Editing a minibinder against a Massilia DUF7684 protein

The surface covered by our binder had two parts: a helix displaying tryptophan and leucine side chains, and a neighbouring strand with backbone available for pairing. It belonged to a DUF7684 domain-containing protein from unclassified Massilia. Nothing was tested at the bench; all structures and effects on binding were model predictions.

The target sequence was: MPETPPPALIDVPTRVIVIVDAQVTPAWQTLVSQWLVRAGCLYMLAWGTDCSSWDNSVDWANIARFGGKAIPDDGFVVTTWHLDKPLEEVFWYAKNLAVHPAVRLERTILLEISAHSRRDELLQAYAST

The 63-residue starting binder, our first working design, was: MKVSLEFIADGDDLEFKVDDKEYSKAADEDINEFVKRVNEIAEANGGPKPFEGQPPIRRIDVQ

The binder's helix and loops lay against target W28, L31 and W35, while its last strand and tail ran alongside target T108 to E112.

1. We began with Q54R. This loop glutamine touched target T25 and W28 and hydrogen-bonded to the T25 backbone. With arginine swapped in, the binder was predicted to end up weaker. Only the W28 contact survived, suggesting that the longer, charged side chain could not reproduce the hydrogen bond.

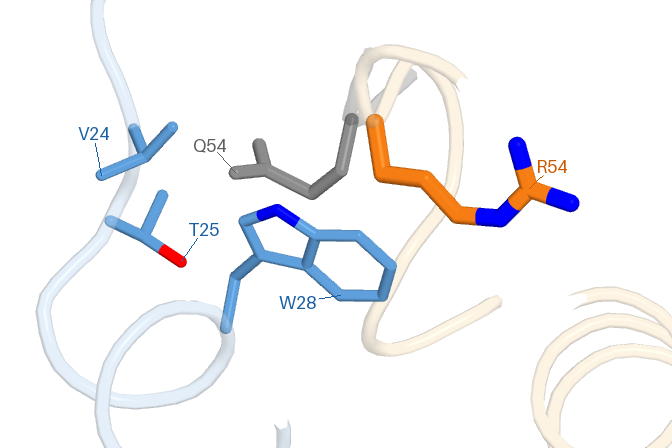
Q54R is shown beside target V24, T25 and W28, with the old side chain gray, the new one orange and target residues blue. Throughout, dashed lines are the polar contacts of just the one model drawn; some don't hold up in repeat predictions, and the text doesn't count them.

2. Q63D changed the last residue, which hydrogen-bonded to target T108 and paired with its backbone. The substitution was neutral for predicted affinity, and we kept the starting design. Aspartate still bonded to the T108 backbone, although binder V62 lost its pairing there. The tail seemed tolerant of rearrangement.

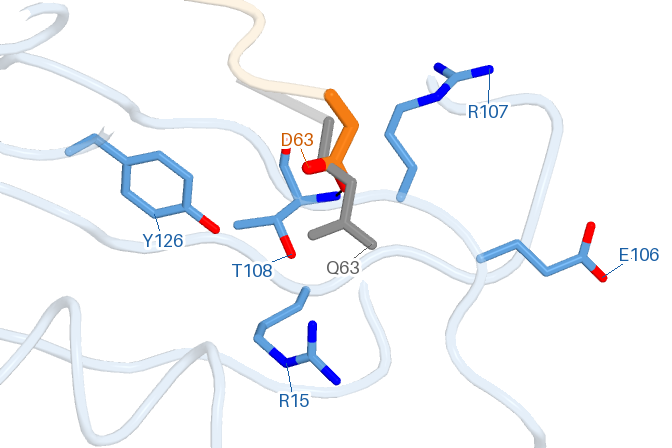
Q63D is shown near target R107, T108 and Y126.

3. Next came V35F with Q63N. The helix valine touched target W28, and the glutamine held target T108. Relative to the working design, the pair made a better predicted binder, and both edits were carried forward. Phenylalanine reached target W28, L31 and V32, while asparagine only grazed the target. Fuller coverage of that hydrophobic patch was a plausible reason, though neither edit was tried alone.

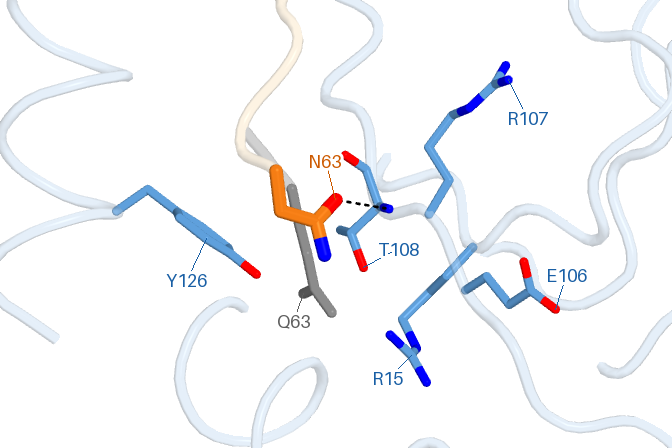
Q63N is shown near target E106, R107 and T108.

4. F16M and E29D altered a strand phenylalanine resting on target L31 and a loop glutamate brushing target P5 and P6. The predicted outcome was essentially no change in affinity, so neither was kept. The binder shifted and both new residues lacked steady contacts, suggesting that the old ones were dispensable.

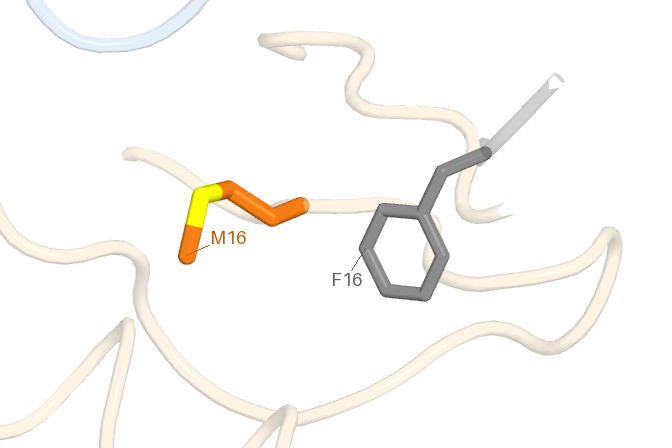
F16M is shown with the old binder overlaid on the new pose and no target residue near enough to draw.

5. I31T replaced a helix isoleucine lying against target W35. According to the prediction, the binder became worse at holding the target. Threonine made no lasting contact, probably being too small and polar to cover the tryptophan ring.

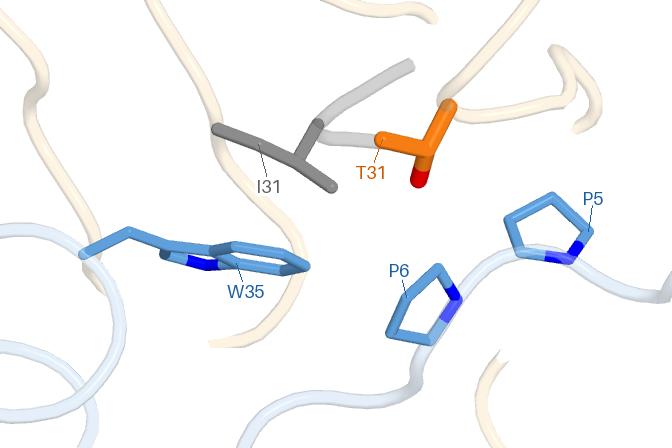
I31T is shown with target P5, P6 and W35.

6. Q54E put an acid in place of the glutamine that touched target V24, T25 and W28. This swap gave a weaker predicted binder. Glutamate lost those contacts and the pose moved. Although similar in shape to glutamine, it cannot donate a side-chain hydrogen bond, and its charge may have been unwelcome beside W28.

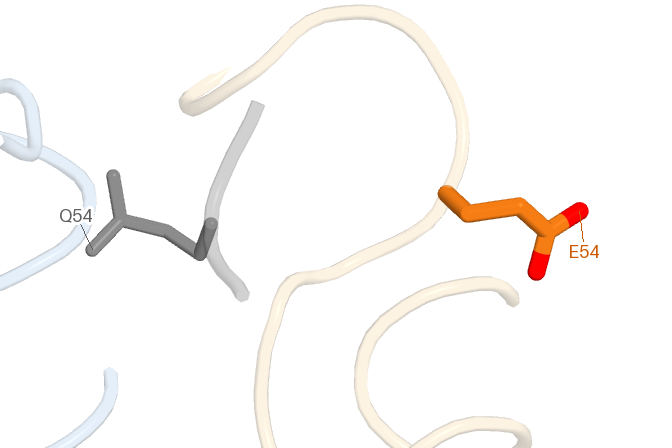
Q54E is shown with the old binder overlaid on the new pose and no target residue within drawing range.

7. Q54K came with R59N. Besides that same glutamine, this replaced a strand arginine that bonded to the backbone of target P7 and A8, touched target I109 and sat near the like-charged target R107. The substitutions sharply reduced predicted affinity. No reliable pose emerged, so the contacts offered no explanation, though charge at position 54 had fared poorly before.

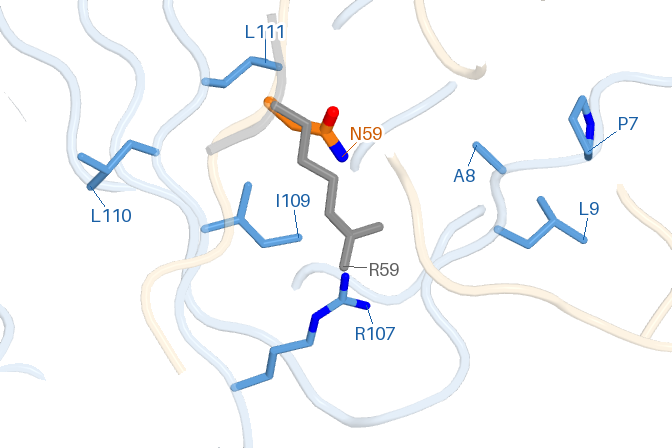
R59N is shown with target P7, A8, R107 and I109.

8. S24E and I57P changed a serine with no steady contact and a strand isoleucine nestled against target W28, V32 and L111. Compared with the working design, this was predicted to be a far poorer binder. Glutamate stayed clear of the target, and proline lost V32. Proline also restricts the backbone and may have distorted the strand, but its share of the loss was not isolated.

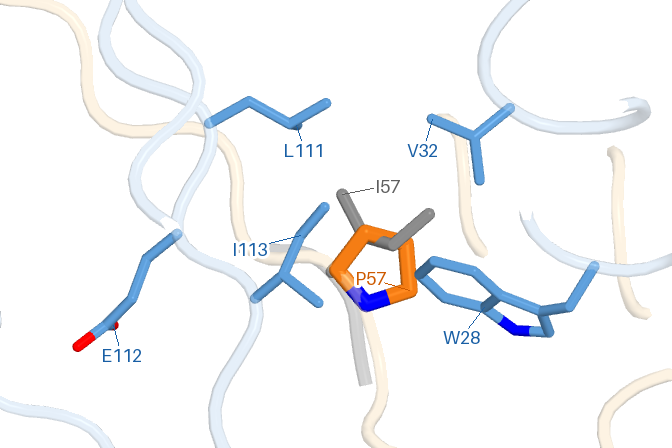
I57P is shown against target W28, V32 and L111.

9. I57M changed that isoleucine alone, at the same three target residues. The predicted outcome was a loss of affinity. Methionine kept all three and added target I113, but binder P55 came off target W28. Perhaps the site preferred a rigid, branched side chain to a flexible one with more reach.

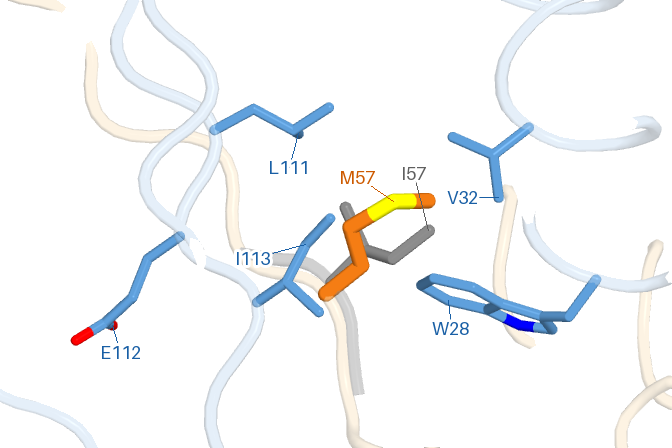
I57M is shown against target W28, V32, L111 and I113.

10. Y23N replaced a strand tyrosine that lay on target L31, Q34 and W35 and hydrogen-bonded to the L31 backbone. The prediction made the binder much worse at holding the target. Asparagine had no steady contact, the pose shifted, and binder F35 and P55 both left target W28. The ring may have helped seat the whole binder.

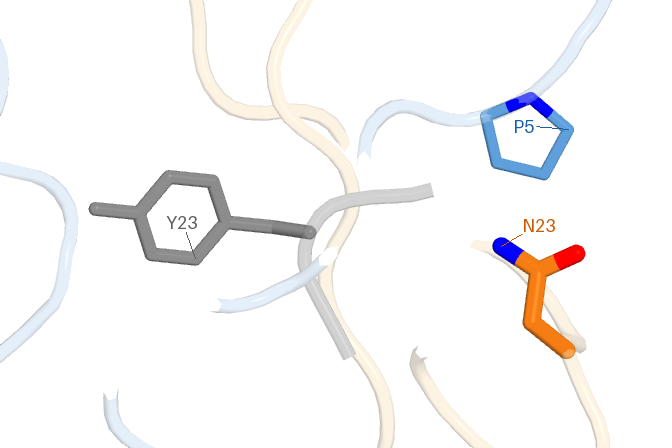
Y23N is shown near target P5, with the old binder overlaid on the new pose.

11. D30E and F35M changed a loop aspartate touching target P6 and the phenylalanine covering target W28, L31 and V32. With both swapped in, the modelled binder ended up weaker. Glutamate lost P6 and methionine lost V32; either could have mattered.

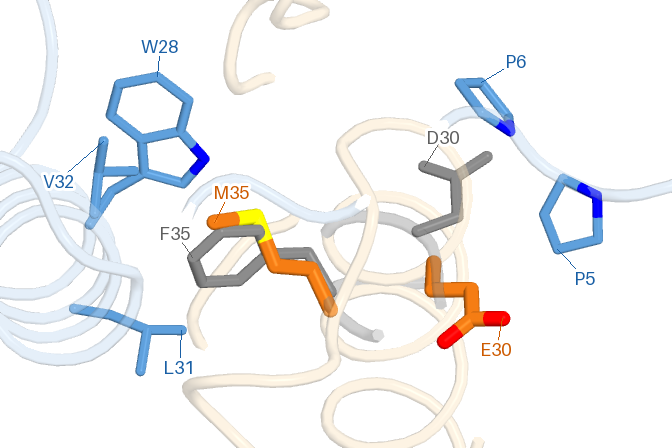
F35M and D30E are shown with target P6, W28, L31 and V32.

12. Y23D returned to the tyrosine on target L31, Q34 and W35. This substitution greatly reduced predicted affinity. Aspartate made no lasting contact, and the binder moved. As with asparagine, a short polar group apparently could not stand in for the ring.

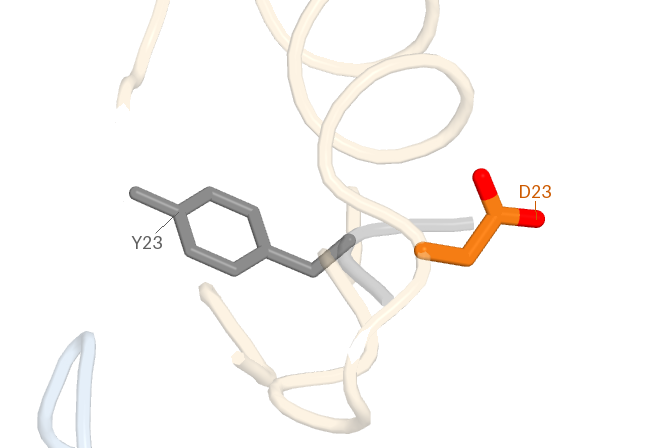
Y23D is shown with the old binder overlaid on the new pose and no target residue close enough to appear.

13. F51H was paired with R58Y. The loop phenylalanine covered target A27, W28 and L31; the strand arginine formed a salt bridge with target E112 and bonded to the backbone of target S114 and A115. Against the working design, the pair made a poorer predicted binder. In a shifted pose, histidine kept only W28. Tyrosine preserved backbone pairing with E112 but lost the salt bridge and the other bonds. Both losses plausibly contributed.

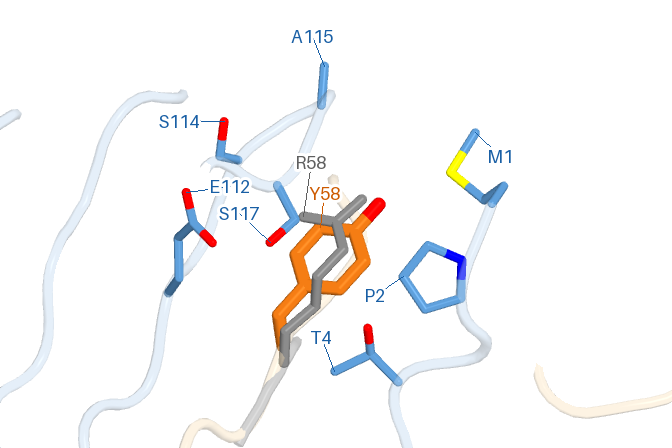
R58Y is shown with target E112, S114, A115 and S117.

14. E22W replaced a strand glutamate that had no steady target contact. The predicted outcome was a gain of affinity, and this became the working design. Tryptophan made no steady contact either. Elsewhere, binder F7 met target L31, while binder Y23 left target L31 and Q34. Similar changes had accompanied losses, so the contacts did not explain the gain.

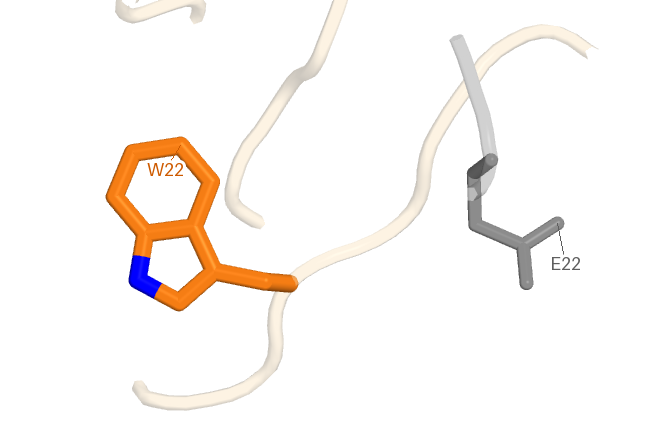
E22W is shown with the old binder overlaid on the new pose and no target residue in range.

15. F7E and F35E replaced two phenylalanines: the first touched target L31, the second target W28, L31 and V32. According to the prediction, the binder held the target less well. Binder E7 touched target A64 instead, and binder E35 retained only W28, hydrogen-bonding to it. That bond probably could not repay bringing charge to a hydrophobic patch.

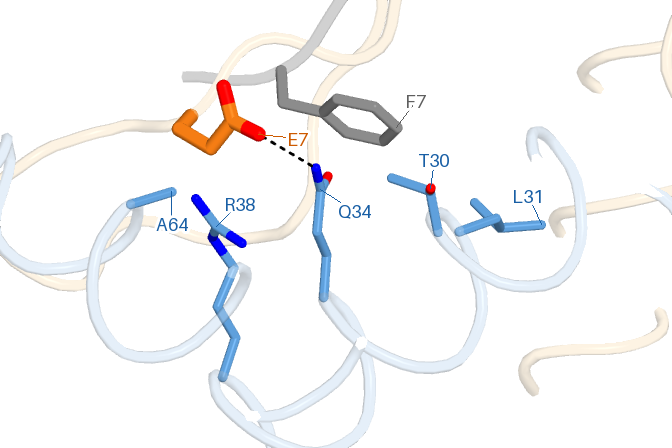
F7E is shown with target L31, Q34, R38 and A64.

16. A9Y and F35L changed a loop alanine skimming target R38 and the phenylalanine on target W28, L31 and V32. After the swap, predicted binding was about the same, and neither edit was kept. Tyrosine touched target Q34 and R38 and bonded to the target W35 backbone, while leucine reached only W28. A gain may have offset a loss.

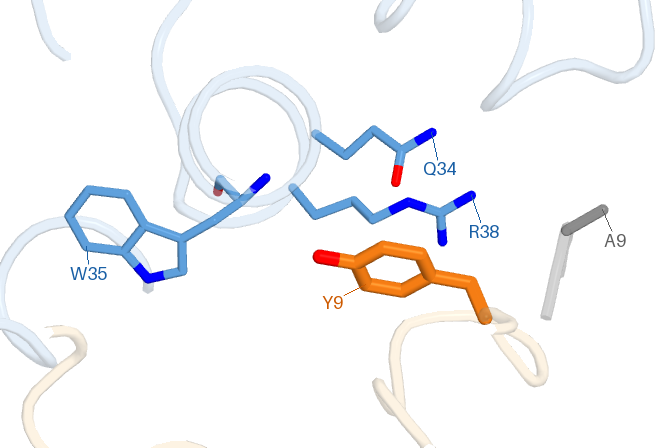
A9Y is shown with target Q34, W35 and R38.

17. I31Y and I57M replaced the isoleucine on target W35 and the one on target W28, V32 and L111. The substitutions cut predicted affinity severely. Tyrosine still touched W35, but methionine lost W28. I57M had already been unfavorable alone, and the bulky tyrosine may have compounded it.

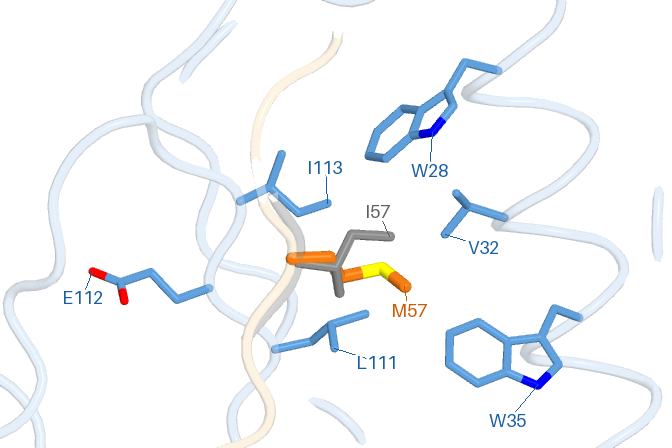
I57M is shown with target W28, V32, W35 and L111.

18. A42V and G53N changed a helix alanine and a loop glycine, neither in steady contact with the target. Relative to the working design, they made a better predicted binder, and both were kept. Neither new residue made a steady contact, so the interface left this result unexplained.

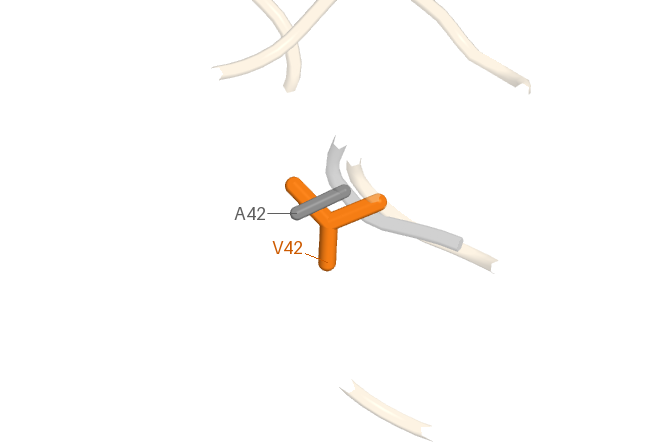
A42V is shown with no target residue near enough to draw.

19. D13S and K25E changed two loop residues, an aspartate grazing target R38 and a lysine lying on target W35. The predicted outcome was a large loss of affinity. Both contacts vanished, and binder L14 came away from target Q34 and W35. Losing cover over W35 was one possible cause, though the edits were not separated.

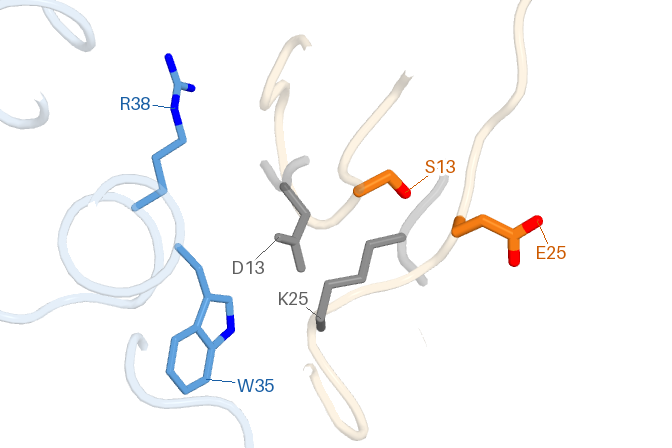
K25E and D13S are shown with target W35 and R38.

The best design overall was number 18, carrying E22W, V35F, A42V, G53N and Q63N. It had a confidently modelled interface and was predicted to bind far better than the start.

Its sequence was: MKVSLEFIADGDDLEFKVDDKWYSKAADEDINEFFKRVNEIVEANGGPKPFENQPPIRRIDVN

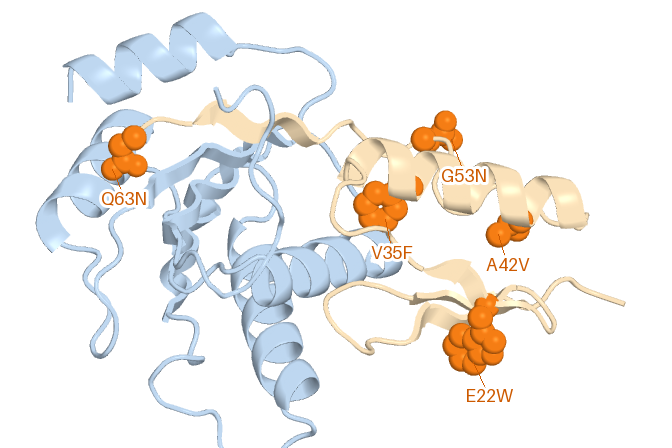
The final complex is shown with the target pale blue, the binder pale orange and the side chains changed from the start as orange spheres.

So what did this target want? The predictions favored hydrophobic cover over target W28, L31 and V32, supplied by aromatic binder F35 and F51 and branched I57, with binder I31 and K25 against target W35. They favored neutral, hydrogen-bonding glutamine at binder position 54, and tyrosine at 23, although that ring made no steady contact in the final complex. Along the target's strand, the favored design paired the backbones of binder R58, I60 and V62 with target E112, L110 and T108, with R58 adding a salt bridge. Positions 60 and 62 were never varied, and position 63 appeared tolerant.

The predictions argued against charge at binder position 54, short polar residues at 23 or 31, and methionine at 57. On evidence from paired edits only, they also discouraged proline at 57 and acids at 7, 25 and 35. More contacts did not always mean better predicted binding, and some favored edits made no steady contact at all.